Mutating a minibinder against a polyketide cyclase/dehydrase

The target is a polyketide cyclase/dehydrase from Erysipelotrichales, possibly a single domain of it.

Target sequence: MKKVEMKVYFKNDIEKVFNVITNMKDCSWRSDLSKVECIDDGKYIEYNRKNHPTKILVTEYLKNIQFEYDIQNEYYKGHWCGQFAPLKDGGCVMYLLFYFESVSFLGKFINVDKFEKRYIEDLKKELNEYSIDK

Starting binder: SKELRKKAEDYQEFKDYDREEAEATLAKILGMRAYWEAYLKKYPGDKKGQKTLKDTKDAIELFEALIEILKEKEANQ

Predicted structure:
Amino acid sequence: MKKVEMKVYFKNDIEKVFNVITNMKDCSWRSDLSKVECIDDGKYIEYNRKNHPTKILVTEYLKNIQFEYDIQNEYYKGHWCGQFAPLKDGGCVMYLLFYFESVSFLGKFINVDKFEKRYIEDLKKELNEYSIDK
Amino acid sequence: SKELRKKAEDYQEFKDYDREEAEATLAKILGMRAYWEAYLKKYPGDKKGQKTLKDTKDAIELFEALIEILKEKEANQ
């Protein structure tokens, strides 16, 4: 079992950040995805730019507090957790925790740190907070 | 092969390797092949070991194809 932990600050308010992250049907802000299928409430299949599927199952949804899902594809499976808190002087913070393990030999050599960083970069662009220096 | 090259490109979409990273990873996998070849000489009927060696060999082919793709990208810059 491997783990990624990130603490991410946003200038946007917590509702906007939470809504972008939890709107799983809209993949237009994700640079790694071509489309998303909604199979059922809280159940999705994400497709990357080469049309490889990743299954998503939402396991926790507490508006503006916590969002969690299970994730699995050909190479790895894991659990994603985002916990959110407002900041006193405006904006918010997200505590991201992602546990994962390989489900194939090649999955052992995937570095999800880069994937999570790309996710945060895409999110910051969508929120108009991204800059070249960050 | 064409199919192997496509598989390497698809794998790269899950992992953004540069050539140095890919070569370092291939070196590690080659060491794993040597280990499992020696293991299976000692325990030739071990099915788990047989599968692991096959997966290791398949990964070597994939990483060799990936490194070729990355070298081509460097040559075109």

All structures and binding effects described here are computed, not measured.

The first candidate is Y11G+E21Y. In the starting binder, our incumbent, Tyr11 on helix 1 rests against target Tyr75, Leu106 and Ile110 and hydrogen-bonds to the Leu106 backbone. Binder Glu21, on helix 2, forms a salt bridge with target Lys114. Computed binding goes down, and no reliable pose emerges. Losing either the ring or the charge pair could be responsible.

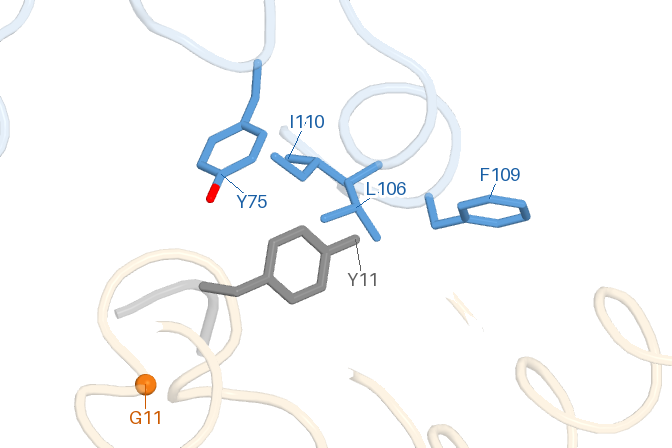
Y11G overlaid on the incumbent's pose near target Tyr75, Leu106 and Ile110, with the old side chain gray, the new one orange and target residues blue. Dashes in these pictures mark polar contacts in a single prediction; the discussion ignores those that don't recur across predictions.

Y11D+L62E changes the same tyrosine along with binder Leu62, which touches target Leu106 from helix 3. The pair is predicted to destabilize the complex severely, leaving its arrangement uncertain. Both mutations bring negative charge to a hydrophobic patch, where shedding water is probably costly.

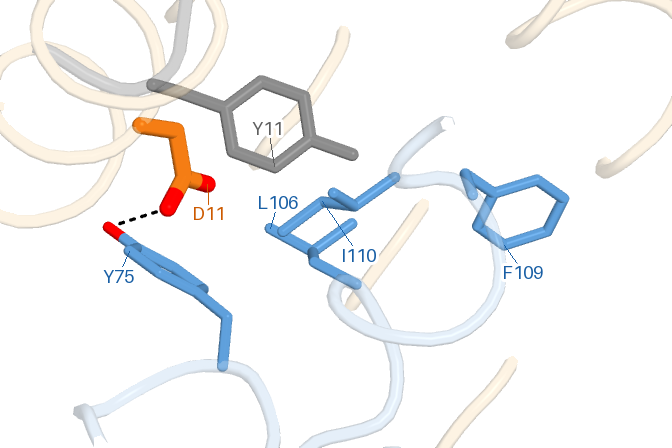
Y11D beside target Tyr75, Leu106 and Ile110.

In E13K+I29A, the binder gives up Glu13, which lies against target Asn48 and Lys50, and Ile29, which meets target Phe109 from helix 2. The modelled interaction gets much weaker, with no dependable pose. Lysine may be repelled by the target's Arg49 and Lys50, while alanine would cover less of its Phe109.

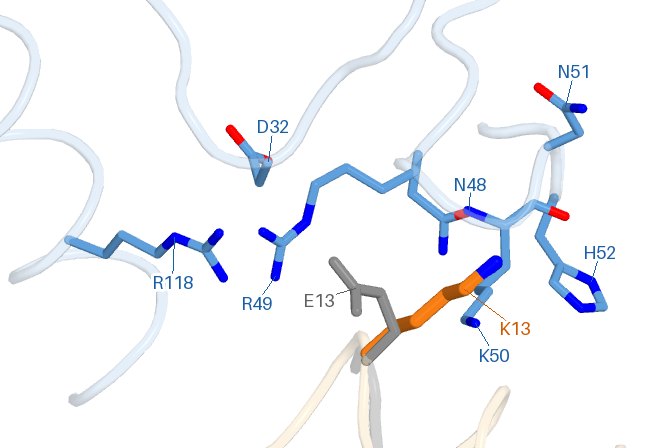
E13K overlaid on the incumbent's pose near target Asn48, Arg49 and Lys50.

E13D+T56G shortens that glutamate and replaces binder Thr56, a helix 3 residue that grazes target Phe105. This is expected to reduce affinity, and the binder's placement is unclear. The charge survives, so aspartate's shorter reach or glycine's tendency to loosen a helix may be the cause.

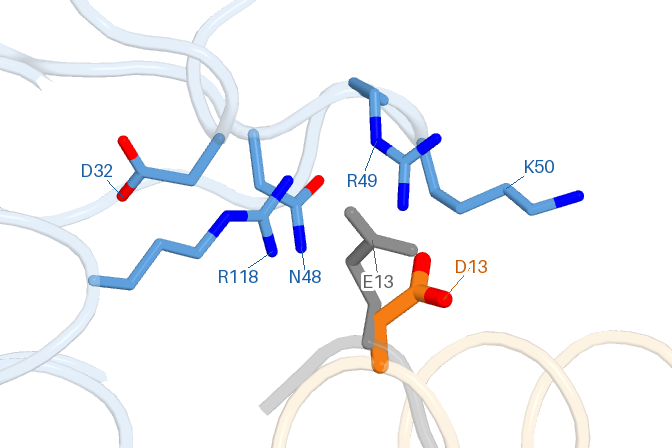
E13D near target Asn48, Arg49 and Lys50.

Next is E9N+F14M. Binder Glu9 only brushes target Lys50, whereas its helix 1 neighbor Phe14 sits against target His52, Asn73 and Tyr75. The candidate is predicted to diminish binding and yields no trustworthy pose. Flexible methionine may be a poor substitute for a flat ring, though the lost negative charge could also matter.

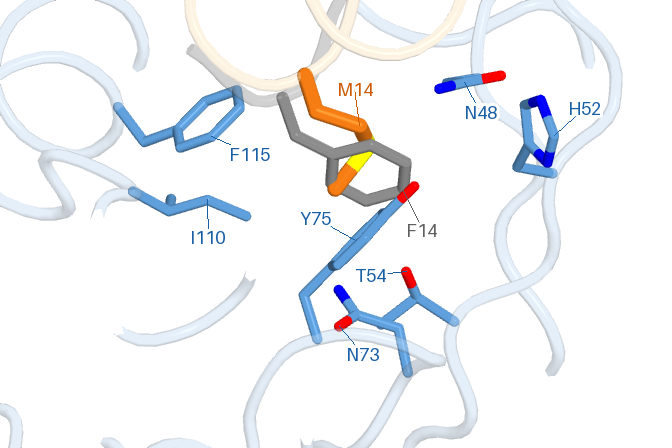
F14M among target His52, Asn73 and Tyr75.

D10E+D55E lengthens two acidic binder residues. Asp10 touches target Lys50 and His52, hydrogen-bonding to the histidine, and Asp55 lies against target Phe105. Computed binding is essentially unchanged, so the incumbent stays. Both glutamates reproduce the old contacts, suggesting that these sites have room for an extra methylene.

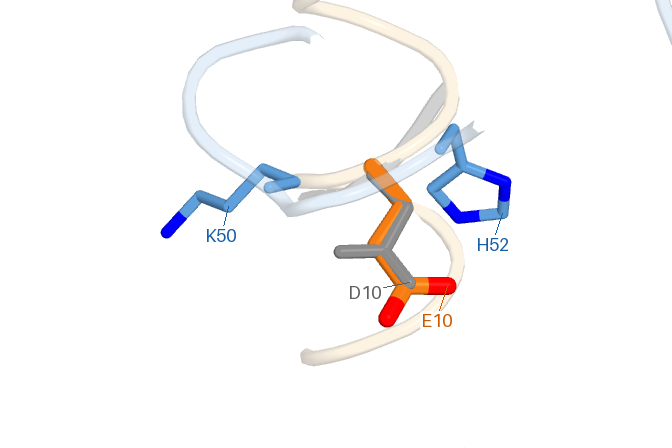
D10E beside target Lys50 and His52.

Y11W+L62I revisits the two binder residues that contact target Leu106. The modelled interaction gets weaker. Trp11 keeps the tyrosine's neighbors and reaches target Phe109, but the hydrogen bond to the Leu106 backbone is gone. Binder Ile62 only skims that leucine, and binder Met32 loses touch with Phe109. A larger ring apparently cannot make up for these losses.

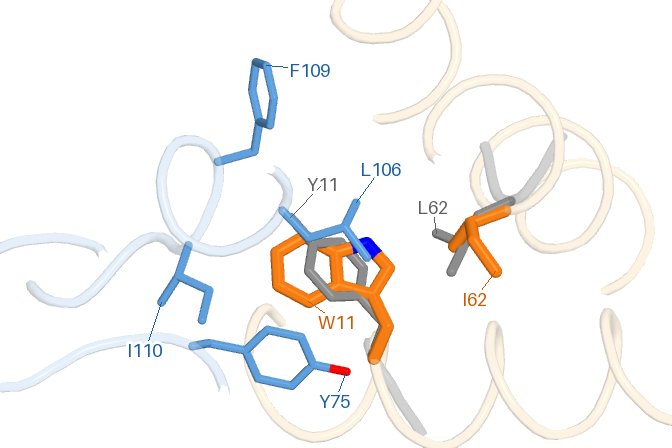
Y11W+L62I with target Tyr75, Leu106, Phe109 and Ile110.

With E13Q+D55S, the binder loses the acid beside target Asn48 and Lys50 and the one beside target Phe105. The mutations are expected to reduce affinity, and the pose is unresolved. Glutamine is about the size of glutamate, which hints that charge matters at position 13, but the small serine could equally be responsible.

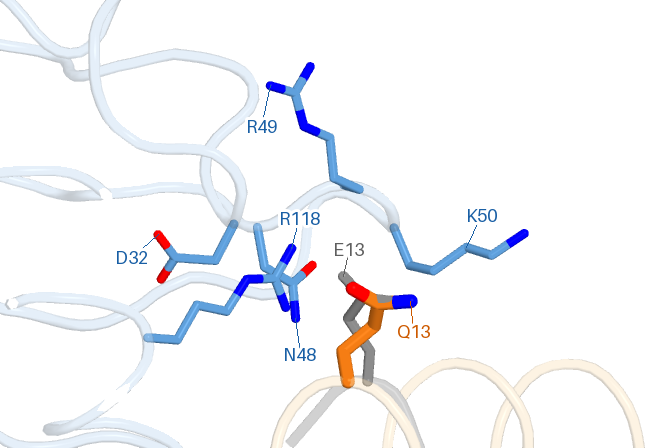
E13Q near target Asn48, Arg49 and Lys50.

F14A+I29Y replaces the binder ring that meets target His52, Asn73 and Tyr75, and the isoleucine on target Phe109. Computed binding goes down sharply, and the complex cannot be modelled reliably. Alanine probably leaves a gap at one site, while tyrosine may crowd the other.

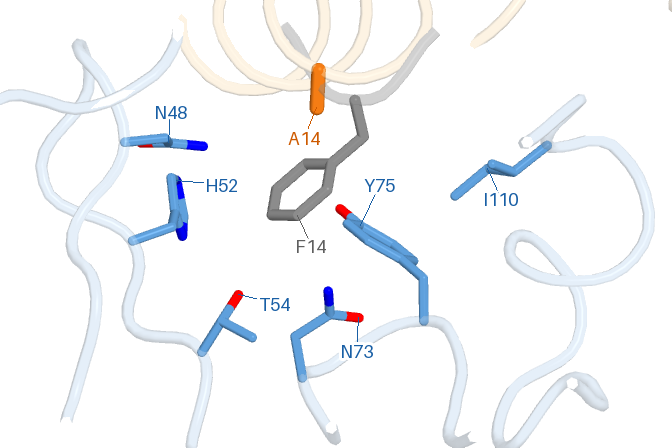
F14A overlaid on the incumbent's pose near target His52, Asn73 and Tyr75.

E13W+D55T returns to binder Glu13, next to target Lys50, and binder Asp55, next to target Phe105. It is predicted to diminish binding greatly, with no clear pose. Tryptophan is bulky and uncharged for this polar loop, and beta-branched threonine is a mediocre helix former, so either might contribute.

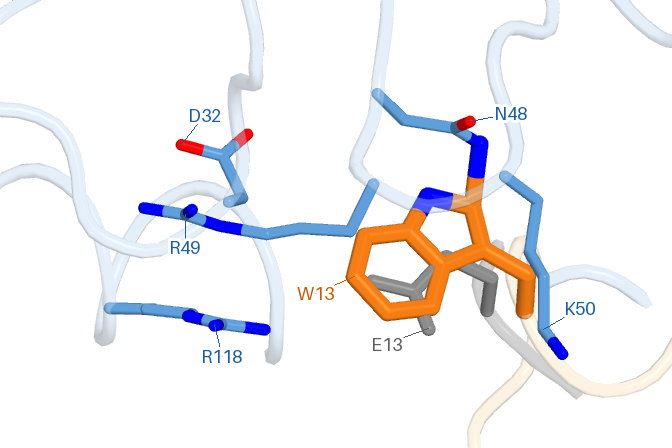
E13W near target Asn48, Arg49 and Lys50.

F14Y+T56I adds a hydroxyl to the binder ring facing target His52, Asn73 and Tyr75, and swaps the threonine at the fringe of target Phe105. The modelled interaction gets stronger, and this candidate becomes the incumbent. Tyr14 keeps the old contacts and extends to target Ile110 and Phe115. Binder Ile56 settles against Phe105, which binder Ile29 now reaches too. Fuller hydrophobic coverage is a plausible reason, though the two mutations cannot be separated.

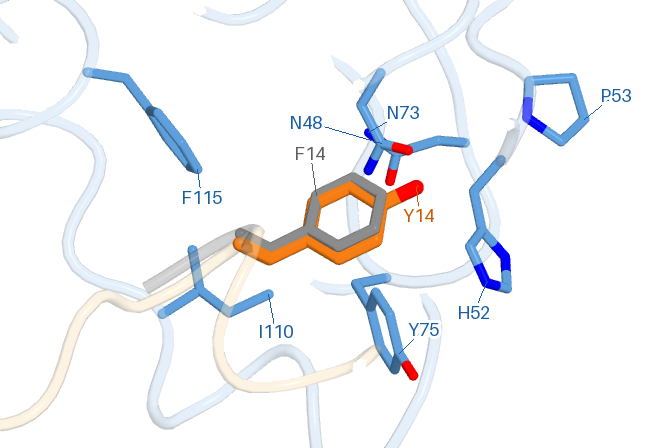
F14Y among target His52, Asn73, Tyr75, Ile110 and Phe115.

Y11M+Y14I, made on the new incumbent, replaces both helix 1 tyrosines that contact target Tyr75 and Ile110. The combination is predicted to destabilize the complex badly, and no convincing pose remains. Hydrophobicity alone seems insufficient here, since neither replacement offers a flat ring or a hydroxyl.

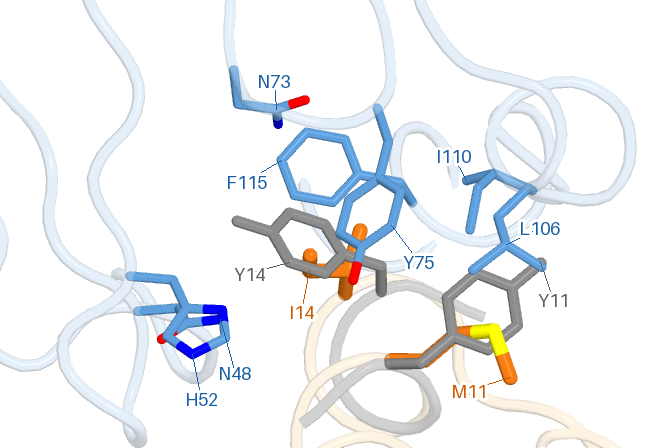
Y11M+Y14I near target His52, Tyr75, Leu106 and Ile110.

D10T+Y14W alters two binder residues on target His52: the aspartate that hydrogen-bonds to it and the tyrosine that spans from it to target Phe115. Computed binding goes down. Thr10 still touches the histidine but makes no hydrogen bond. Trp14 keeps target His52, Asn73 and Tyr75 and misses Ile110 and Phe115. The lost bond and a poorer ring fit are both possible causes.

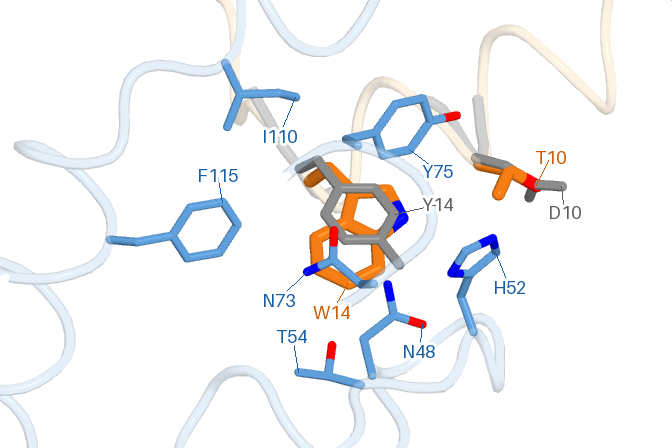
Y14W+D10T near target His52, Asn73 and Tyr75.

Y14M+T25V changes the same tyrosine plus binder Thr25, which lies against target Phe109 from helix 2. The pair is expected to reduce affinity. Met14 retains target Tyr75, Ile110 and Phe115 but lets go of His52 and Asn73, which a ring may cover better. Binder Val25 still meets Phe109, and binder Glu13 picks up target Arg49.

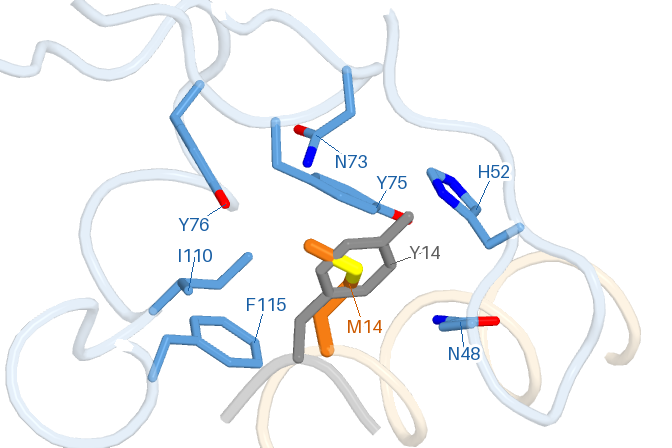
Y14M among target His52, Asn73, Tyr75, Ile110 and Phe115.

K15E+M32K follows. Binder Lys15, on helix 1, touches target Phe109, Ile110 and Asn111 and hydrogen-bonds to the Phe109 backbone, while binder Met32 contacts target Phe105. The modelled interaction holds about steady, and the incumbent is retained. Glu15 keeps Ile110 and Asn111 and bonds to the Asn111 backbone instead. Lys32 meets both phenylalanines, presumably through its aliphatic stem. Binder Glu13 gains target Arg49 and binder Ile29 loses Phe105, so gains and losses may cancel.

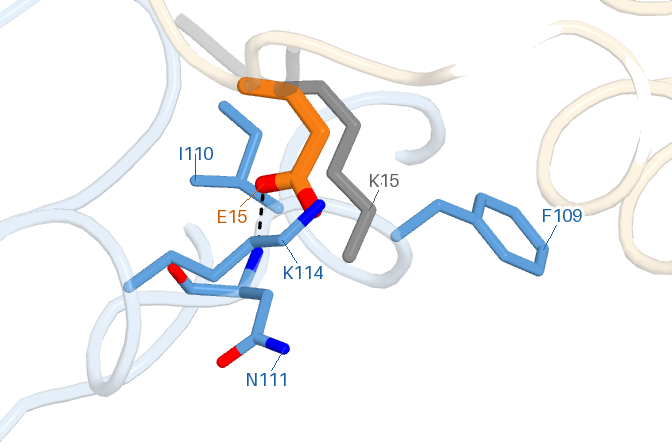
K15E beside target Phe109, Ile110 and Asn111.

D16N+T25V combines a change at binder Asp16, a loop residue in slight contact with target Lys114, with one at the threonine on target Phe109. It is predicted to diminish binding. Asn16 has no lasting contact with the target, and Val25 remains on Phe109. Removing a negative charge near the lysine may hurt, although T25V has now appeared in two weaker candidates without an explanation in its contacts.

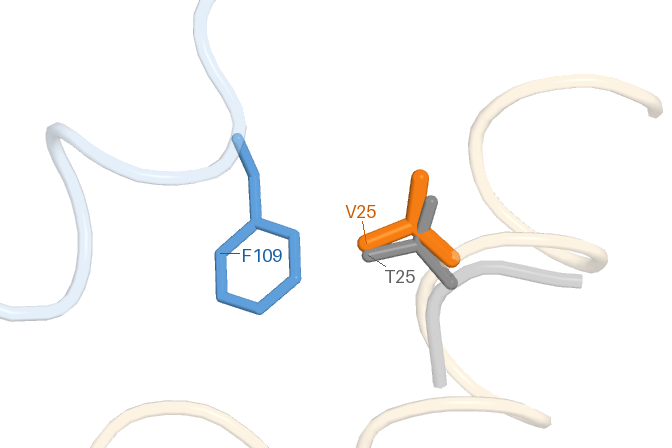
T25V beside target Phe109.

Y14M+I29N again replaces the binder tyrosine on target His52, Asn73 and Tyr75, this time with the isoleucine that meets target Phe105 and Phe109. Computed binding goes down steeply, and the pose becomes uncertain. Y14M cost less when paired with T25V, which points to polar asparagine being poorly suited to the two phenylalanines.

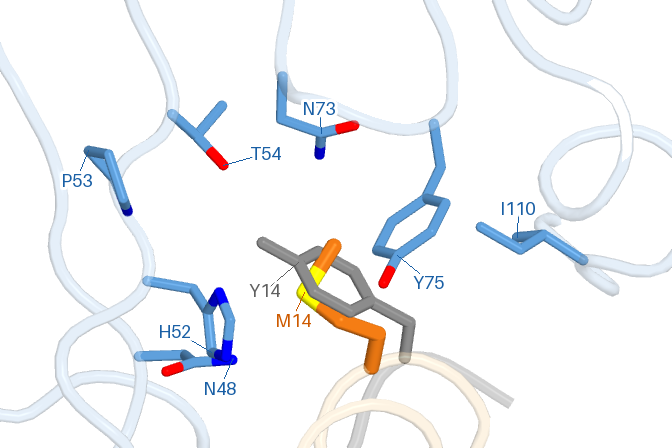
Y14M near target His52, Asn73 and Tyr75.

Y11M+D55F swaps the binder tyrosine bonded to the target's Leu106 backbone and the aspartate beside target Phe105. A large reduction in affinity is expected, and no reliable placement is found. Like every other replacement tried at position 11, methionine lacks the phenolic hydroxyl, which may be the common problem. Phenylalanine at binder position 55 could also be too bulky.

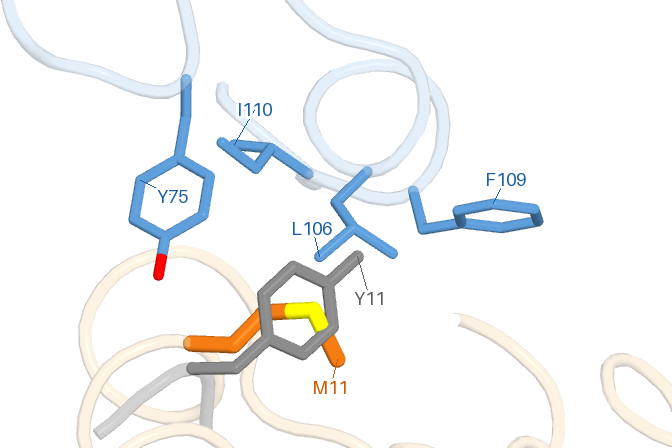
Y11M beside target Tyr75, Leu106 and Ile110.

K15S+N76Q shortens the binder lysine lying along target Phe109, Ile110 and Asn111, and changes binder Asn76, a helix 3 residue with no persistent target contact. This candidate is predicted to boost binding greatly and becomes the incumbent. Ser15 only brushes target Ile110, Lys114 and Phe115, and Gln76 stays off the interface. Binder Tyr14 loses target Ile110, and binder Ile29 loses target Phe105. The contacts do not explain the gain. Removing positive charge near target Lys114 might help, but K15E also did so in a pair that brought no benefit.

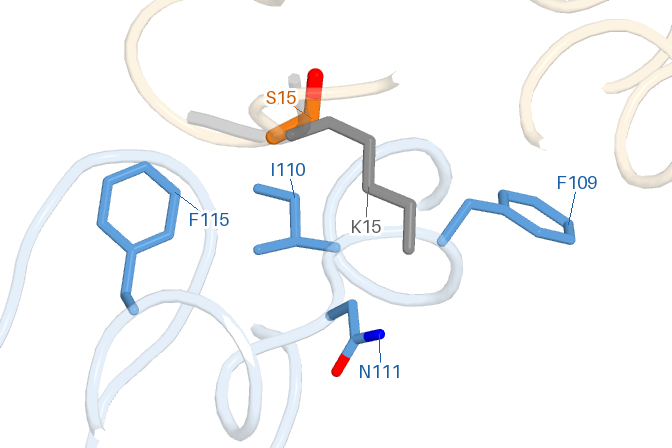
K15S near target Phe109, Ile110, Asn111 and Phe115.

The best design overall carries F14Y+K15S+T56I+N76Q. Its modelled interaction is much stronger than that of the starting binder, and its interface is predicted with confidence.

Final binder: SKELRKKAEDYQEYSDYDREEAEATLAKILGMRAYWEAYLKKYPGDKKGQKTLKDIKDAIELFEALIEILKEKEAQQ

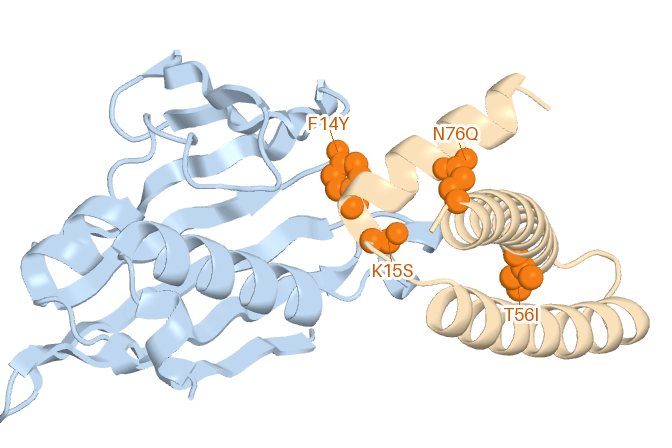
The final complex, with the target pale blue, the binder pale orange and side chains that differ from the start as orange spheres.

Since mutations came in pairs, preferences at single positions are inferences. The predictions favor a binder that covers the target's hydrophobic Phe105, Leu106, Phe109 and Ile110 and the nearby Tyr75. On helix 1, they favor tyrosine at position 11, for its ring and its hydrogen bond to the target's Leu106 backbone, and tyrosine at 14, against target His52, Asn73 and Tyr75. On helices 2 and 3, binder Ile29, Ile56 and Leu62 supply medium-sized aliphatic side chains, supported by Thr25, Met32 and Ala59.

Around this patch, the models favor acids: binder Asp10 bonding to target His52, Glu13 beside target Arg49 and Lys50, and Asp16 and Glu21 near target Lys114. Glutamate appears tolerated at binder positions 10 and 55, and a small serine at 15 belongs to the best design.

The predictions argue against replacing binder Tyr11 or Glu13, against non-aromatic residues or tryptophan at 14, and against small, polar or bulky residues at 29. They also disfavor candidates with a charge at 62, valine at 25 or a non-acidic residue at 55.